# Antibody Fv substitutions against a bacterial cupin

The target is a bacterial cupin type-2 domain-containing protein.

Target sequence: MKINHSSHEANRTEMEASMFHVIPRSEQKQSPNRTILFEGGRYGAPISLFLMDAEPGQGPALHVHPYPETWIVHSGEAEFTVGEQTIKGEAGDIIVVDPETPHRFVNTGTTRLEMTCIHASDHVIQTWL

Starting Fv, numbered sequentially along each chain: VH: QVQLQQSGPRLVRPSQTLSLTCAISGDPNSILSYVWSWIRQSPSRGLEWLGRTRPFLPQKNEYAVSVKSRITVNPDTSRNQFTLQLNSVTPEDTALYYCARLGPGTLKHGENYWGQGTLVTVSS VL: QSALTQPASVSGSPGQSITISCTGTSSILYFSLSLTWYQQHPDKAPKVLLYYVSKRSSGVSSRFSGSKSGNTASLTISGLQAEDQADYHCSSVADEREIVFGGGTKLTVL

The two are predicted to dock like this:
């Protein structure tokens, strides 16, 4: 059974031949830390995403990827570690991290931090340091 | 400040399961924010990393190849702790077991946090 | 054995300088970023001395320094003191994203 975005009627086999895919919010799995992972590989997309919803004091440990990562801050504030630099980020900021650069961030605010983390890969490759 | 407190049995019989718990204090939400490891130390093999949690990915936790068929590491967010289970132990699993948060916090500060250690003897 | 090789023991006299080596195989990933040195006294957990090859952890004396050449890292202790007598371990990240430790080096202060 395919779900047609415009009419919500579907033949699932015919939708797989379409020029687009819809992943409804209800089908998106959230980890225990409220993070949603999208890996584009199964859809032929060359990127993967983390949709982050972090509480104050939360953030990933220091790590690296073999590809660049781009952060988009939607709301809240964070302290970012990129290489030997520490920077503050706020809503509206876009931050690009080069391949093989140690990085992390932490919600330093008092409200939830909402971010999208874009990985230039069809699946996540992550090495904790 | 973050502290790690270990608990679990110190004597386990061969073929049984070794179970240890590491409780984290000083940061009530840290179990999902960081990666947490189990390490063991013996005179014959030195320090040996066994495995760790992966809080951001729905995939399986990461385990050392040497124990991957027998080990499970599980976070317990409700108690801010994580556990080690090592199945089918033999006397060669006798070691001092540590839990730890390995790796530097940033490139400016290289803090690690280690539990106090639990000497586990596997003997009949 | 380990993807990181250390000498089993080294010794030196008070006031001297000593160096402990740690050599990685090709299976080591991110050697410069993940190479960490630990000091371990008897009955204690390991304590980080250096990380990122050469950066000192908080409170670590400038007598401890680190360097690397290719896949060999070196921990140098200058002005050797009795309390430096301990085991020293290196660690890094290897293939399959495993953390590996060297076999350890027992330092004896004569």
């Amino acid at each position: 059974m395919k779900i047609n975005h415009s009419s919500h009627e579907a033949n699932r086999t015919e939708m797989e031949a379409s020029m687009f895919h819809v992943i409804p919010r209800s089908e998106q799995k959230q980890s225990p830390n409220r993070t949603i992972l999208f890996e584009g590989g199964r859809y032929g997309a060359p990127i993967s995403l983390f949709l982050m919803d972090a509480e104050p004091g939360q953030g990933p440990a220091l790590h690296v990827h073999p590809y660049p990562e781009t952060w988009i801050v939607h709301s809240g504030e964070a302290e970012f570690t990129v290489g030997e630099q520490t920077i503050k980020g706020e809503a509206g900021d876009i931050i690009v991290v080069d391949p093989e650069t140690p990085h992390r961030f932490v919600n330093t605010g008092t409200t939830r931090l909402e971010m999208t983390c874009i990985h230039a890969s069809d699946h996540v490759i992550q090495t904790w340091l | 400040q973050v502290q790690l407190q270990q608990s679990g049995p110190r004597l386990v019989r061969p073929s049984q399961t070794l179970s240890l718990t590491c409780a984290i204090s000083g940061d009530p939400n840290s179990i999902l924010s960081y990666v947490w490891s189990w390490i063991r130390q013996s005179p014959s093999r030195g320090l040996e990393w066994l495995g760790r949690t992966r809080p951001f990915l729905p995939q399986k936790n990461e385990y050392a190849v040497s124990v991957k068929s027998r080990i499970t590491v599980n976070p317990d967010t409700s108690r801010n702790q994580f556990t080690l289970q090592l199945n089918s132990v033999t006397p060669e699993d006798t070691a001092l077991y540590y839990c730890a948060r390995l790796g530097p916090g940033t490139l400016k500060h290289g803090e690690n946090y280690w539990g106090q250690g639990t000497l586990v003897t596997v003997s009949s | 054995q380990s993807a990181l090789t250390q000498p089993a023991s080294v010794s030196g006299s008070p006031g001297q300088s000593i160096t402990i080596s740690c050599t990685g195989t090709s299976s080591i990933l991110y050697f410069s970023l993940s190479l960490t040195w630990y000091q371990q006294h008897p009955d204690k957990a390991p304590k980080v001395l250096l990380y990122y090859v050469s950066k000192r952890s908080s409170g670590v004396s400038s007598r401890f320094s680190g360097s690397k050449s290719g896949n060999t890292a070196s921990l140098t202790i200058s002005g050797l003191q009795a309390e430096d007598q301990a085991d020293y371990h290196c660690s890094s990240v290897a293939d399959e994203r495993e953390i590996v430790f060297g076999g350890g080096t027992k330092l004896t202060v004569l």

All structures and binding changes here are computational predictions, not measurements.

## 1. Heavy-chain L32Q + K108T

Heavy-chain L32Q + K108T is predicted to bind much more weakly than the starting design, our initial reference. Heavy-chain L32 only grazes target N33, and K108 grazes target E84 and T86. The variant cannot be placed reliably, and those marginal contacts do not explain so large a drop.

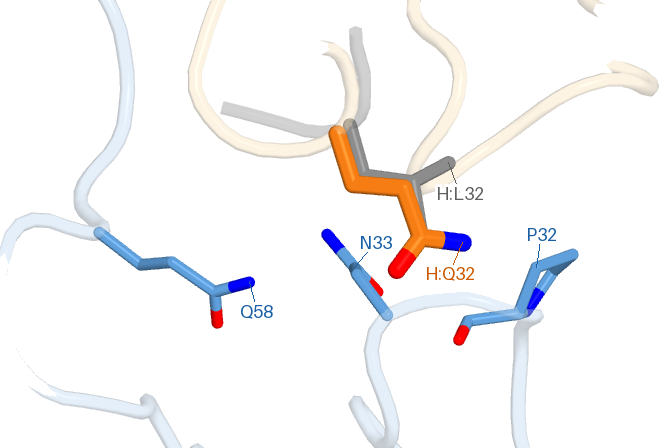
Heavy-chain L32Q, overlaid on the reference pose near target P32, N33 and Q58, with the old side chain gray, the new one orange and target residues blue. Each close-up shows one of several predicted models, with close polar atoms joined by dashes; the text follows the consensus of the predictions, so the two can differ.

## 2. Light-chain L33K + Y52M + R97N

With light-chain L33K + Y52M + R97N, the Fv is predicted to bind more tightly. Light-chain K33 keeps leucine's packing against target P102 and L129 and adds a hydrogen bond to the target E100 backbone. Light-chain position 52 stays peripheral, brushing target L62 and P102 instead of E84.

Light-chain N97 gives up arginine's packing on target T127 but hydrogen bonds to the backbone of W128 as well as Q126. The added polar contacts may help, though no substitution is isolated. All three enter the reference.

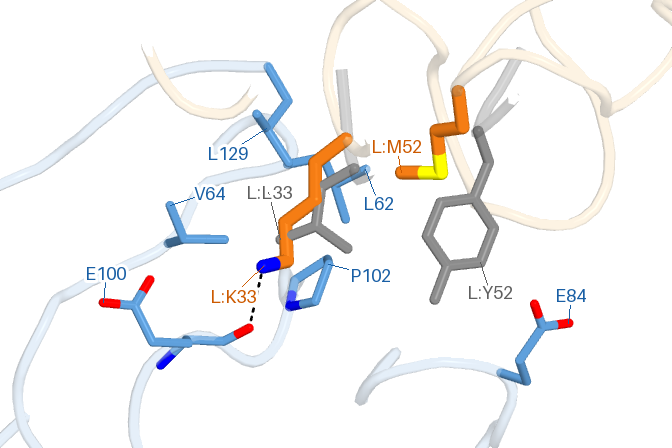
Light-chain L33K + Y52M beside target L62, V64, E84, E100, P102 and L129.

## 3. Heavy-chain L32R + Q59E + P104A

Predicted binding is far weaker with heavy-chain L32R + Q59E + P104A. In the reference, heavy-chain L32 meets target N33 through packing and a backbone hydrogen bond, Q59 rests on target P32, and P104 on target L62. With no dependable pose for the variant, the effects of the new charges and the lost proline remain unresolved.

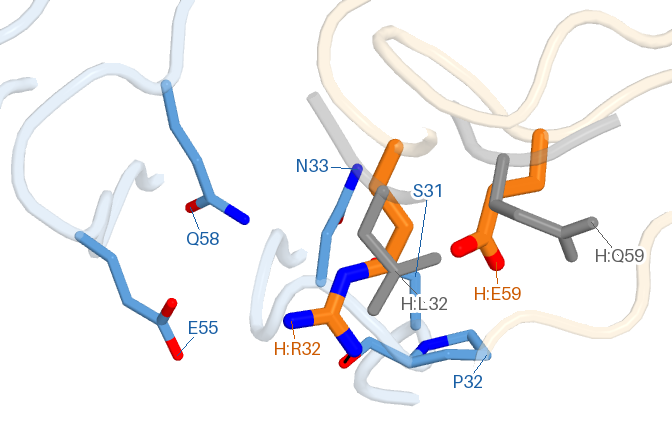
Heavy-chain L32R + Q59E near target S31, P32, N33, E55 and Q58.

## 4. Heavy-chain L32Y + F56H

Heavy-chain L32Y + F56H is expected to bind much more weakly. The reference's heavy-chain F56 lies across target N33, M52 and Q58 to P60, with heavy-chain L32 also against N33. The variant's placement is uncertain. Histidine may be too polar here, but every variant replacing heavy-chain L32 has lost a reliable pose, so either substitution could be responsible.

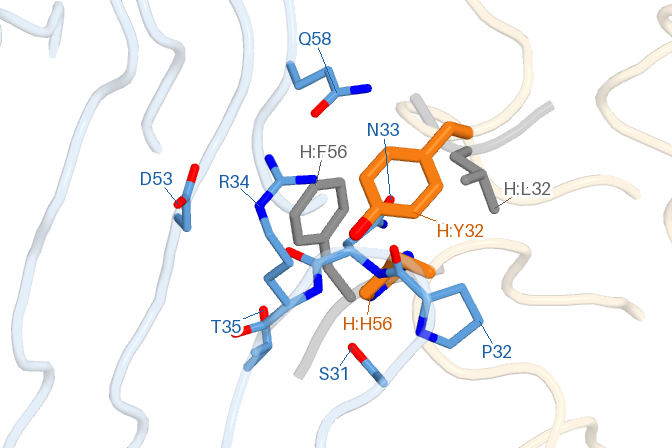
Heavy-chain L32Y + F56H, overlaid on the reference pose by target S31 to T35, D53 and Q58.

## 5. Heavy-chain V35P + R54L

The heavy-chain V35P + R54L variant is predicted to bind more tightly. Heavy-chain V35 hardly reaches target A61, whereas P35 packs against target W128. Heavy-chain L54 touches that tryptophan less than arginine did. Elsewhere, heavy-chain S33 gains a hydrogen bond to the target G59 backbone.

Proline's compact ring plausibly suits the flat indole and may steady the loop, but the pair shares the credit. Both are carried forward.

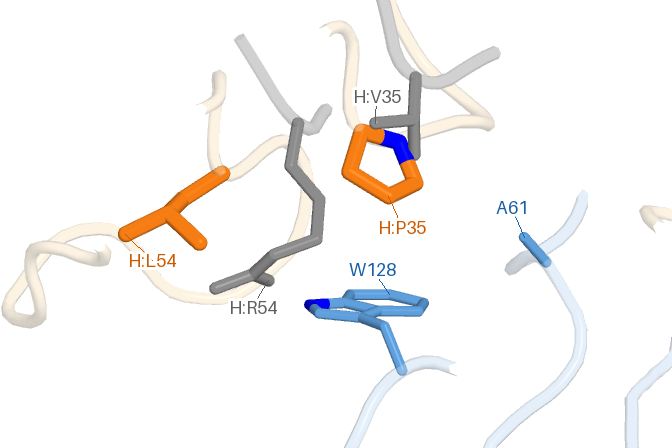
Heavy-chain V35P + R54L with target A61 and W128.

## 6. Heavy-chain P58G + Q59E + light-chain Y30R

Combining heavy-chain P58G + Q59E + light-chain Y30R weakens predicted binding. Heavy-chain P58 packs against target Q30 and S31, while glycine only skims S31. Neither residue at heavy-chain position 59 makes a lasting contact.

Light-chain R30 keeps tyrosine's contacts with target V64 and T127, and forms a salt bridge with E100 in place of packing and a hydrogen bond. That charge pair apparently cannot offset the lost packing or glycine's flexibility.

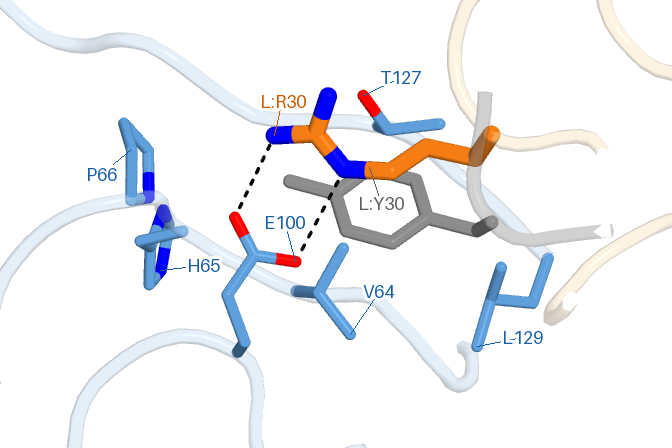
Light-chain Y30R among target V64, H65, P66, E100, T127 and L129.

## 7. Heavy-chain L57F + light-chain K33L

Heavy-chain L57F + light-chain K33L is predicted to bind much more tightly. Heavy-chain L57 packs only against target F50, but F57 also reaches M52, P60, Q126 and W128. The broader aromatic ring probably fills this largely nonpolar patch better.

Light-chain position 33 returns to leucine, keeping target P102 and L129 while losing the hydrogen bond to the E100 backbone. The contacts point toward phenylalanine as the main contributor, without proving it. The pair joins the reference.

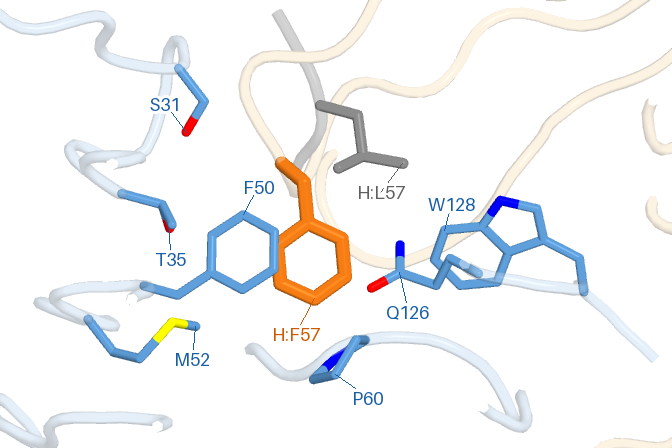
Heavy-chain L57F with target F50, M52, P60, Q126 and W128.

## 8. Heavy-chain P58N + light-chain L33Y

With heavy-chain P58N + light-chain L33Y, computed binding weakens sharply. Heavy-chain P58 nestles against target K29, Q30, S31, T35, L37 and F50, of which asparagine retains only L37. Nearby heavy-chain F56 loses its backbone hydrogen bonds to target S31 and T35, suggesting that proline holds the loop in shape. Light-chain Y33 keeps leucine's partners, though its bulk could also carry a cost.

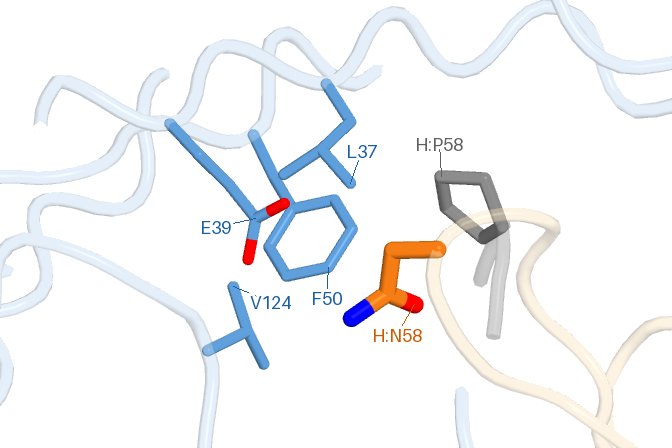
Heavy-chain P58N near target L37, E39, F50 and V124, with the reference overlaid on the new pose.

## 9. Heavy-chain S33Y + light-chain N97S

Heavy-chain S33Y + light-chain N97S is predicted to bind more weakly. Heavy-chain S33 hydrogen bonds to the target backbone at G59 and A61. Tyrosine instead bonds to target T35 and the D53 backbone and packs along M52 and Q58 to P60. It may crowd heavy-chain F56, which uses much of that surface and loses its backbone hydrogen bonds. The shorter light-chain S97 also loses asparagine's bond to the target Q126 backbone.

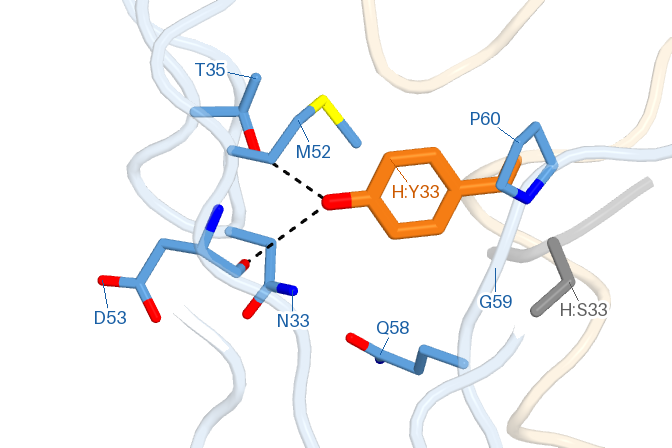
Heavy-chain S33Y beside target N33, T35, M52, D53 and Q58 to P60.

## 10. Heavy-chain P35Y + F57L + T106V

For heavy-chain P35Y + F57L + T106V, the prediction is much weaker binding. Heavy-chain L57 retains target F50, M52 and W128 but loses P60 and Q126. Heavy-chain Y35 still meets target W128 and adds a hydrogen bond to the L129 backbone, yet its neighbor Y34 leaves target A61. Heavy-chain V106 loses threonine's faint contact with target L62. Reduced packing may outweigh the added bond.

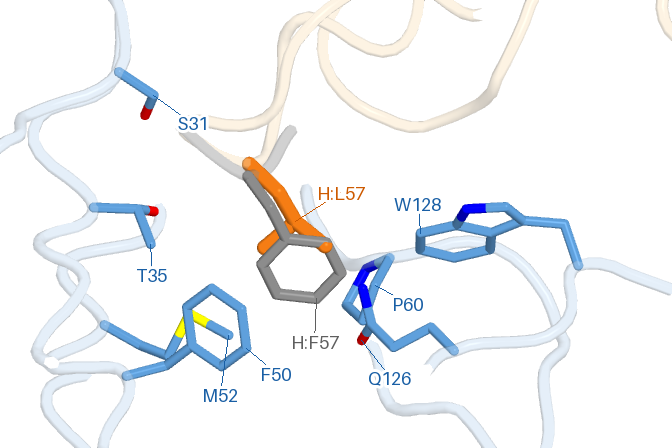
Heavy-chain F57L with target F50, M52, P60, Q126 and W128.

## 11. Heavy-chain L54F + light-chain Y30F + N97F

Heavy-chain L54F + light-chain Y30F + N97F is expected to bind far more weakly. Heavy-chain F54 keeps target W128 and adds P60, but neither new light-chain phenylalanine holds a stable contact. Gone are tyrosine's packing against target V64, E100 and T127 and asparagine's bond to the target Q126 backbone. This partly polar edge seems poorly suited to purely hydrophobic rings.

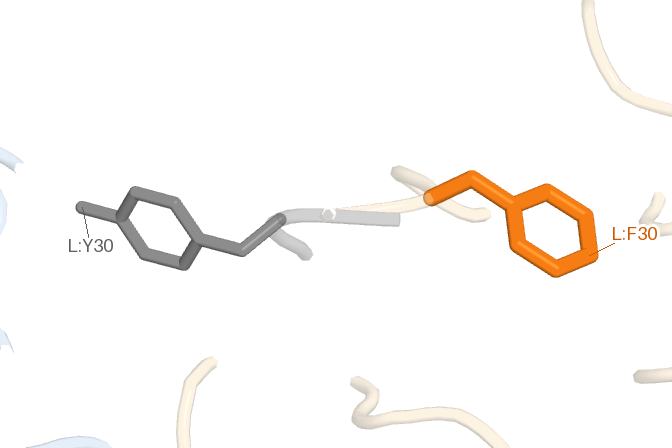
Light-chain Y30F, with the reference overlaid on the new pose and no target residue near enough to draw.

## 12. Heavy-chain N29Y + light-chain Y30N

Predicted binding falls steeply with heavy-chain N29Y + light-chain Y30N. Heavy-chain Y29 loses asparagine's contact with target G57. Light-chain N30 hydrogen bonds to target E100 but lacks tyrosine's packing against V64, E100 and T127. Polarity alone may therefore be insufficient at this position.

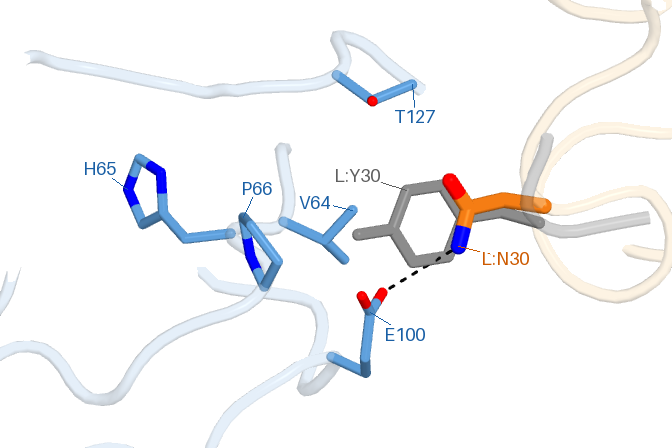
Light-chain Y30N near target V64, H65, P66, E100 and T127.

## 13. Heavy-chain F57L + P104A

The heavy-chain F57L + P104A variant is predicted to bind more weakly. Leucine keeps target F50 and W128 but gives up M52, P60 and Q126. Heavy-chain A104 forms a backbone-to-backbone hydrogen bond with target L129, where proline only brushed L62 and L129. The net loss again fits a preference for phenylalanine at heavy-chain position 57.

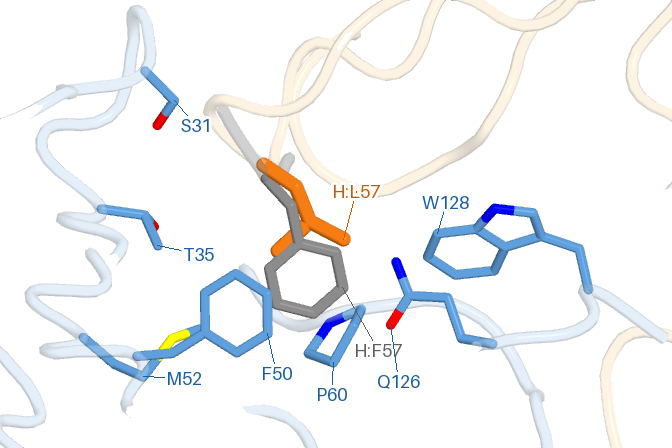
Heavy-chain F57L among target S31, T35, F50, M52, P60, Q126 and W128.

## 14. Light-chain L29S + L33V

Light-chain L29S + L33V is predicted to bind much more weakly. Light-chain V33 keeps target L129 but loses P102, plausibly because valine is shorter. Light-chain position 29 has no persistent contact before or after. The contacts explain little of so large a drop, and a change in loop support is possible.

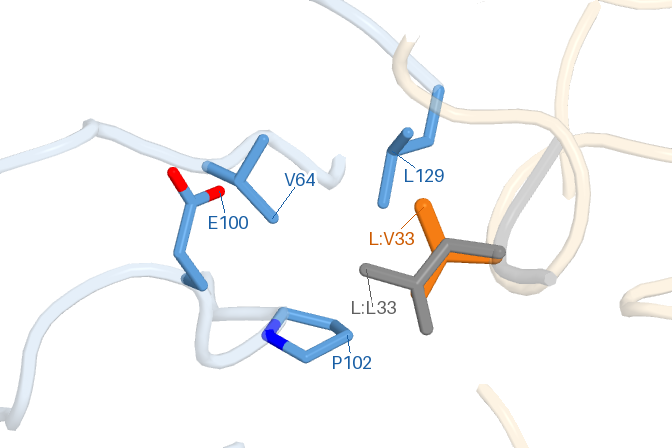
Light-chain L33V beside target V64, E100, P102 and L129.

## The final design and what the predictions favor

The best design comes from trial 7 and is predicted to bind much more tightly than the start, with a confidently modelled interface. It carries heavy-chain V35P + R54L + L57F and light-chain Y52M + R97N.

Final sequence: VH: QVQLQQSGPRLVRPSQTLSLTCAISGDPNSILSYPWSWIRQSPSRGLEWLGRTLPFFPQKNEYAVSVKSRITVNPDTSRNQFTLQLNSVTPEDTALYYCARLGPGTLKHGENYWGQGTLVTVSS VL: QSALTQPASVSGSPGQSITISCTGTSSILYFSLSLTWYQQHPDKAPKVLLYMVSKRSSGVSSRFSGSKSGNTASLTISGLQAEDQADYHCSSVADENEIVFGGGTKLTVL

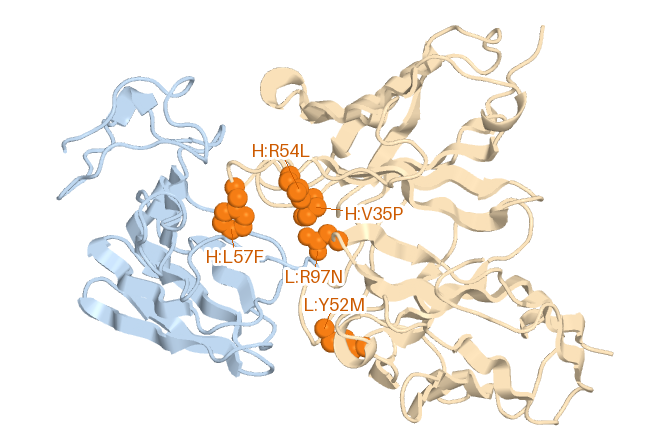
The final complex, with the target pale blue, the binder pale orange and side chains that differ from the start as orange spheres.

Since substitutions always come in groups, preferences at single positions are inferences. The predictions favor a hydrophobic center of aromatic heavy-chain F56 and F57 and rigid P58, covering the area around target F50, M52 and P60. They also favor compact heavy-chain P35 and aliphatic L54 against target W128, and small heavy-chain S33 bonding to the target backbone.

On the light-chain side, they favor tyrosine at 30, leucine at 33 spanning target P102 and L129, and asparagine at 97 bonding to the target Q126 backbone.

They disfavor variants that replace heavy-chain L32 or P58, shrink heavy-chain F57, or swap out light-chain Y30. An added hydrogen bond or salt bridge is often predicted to be a poor trade when established packing is lost alongside it.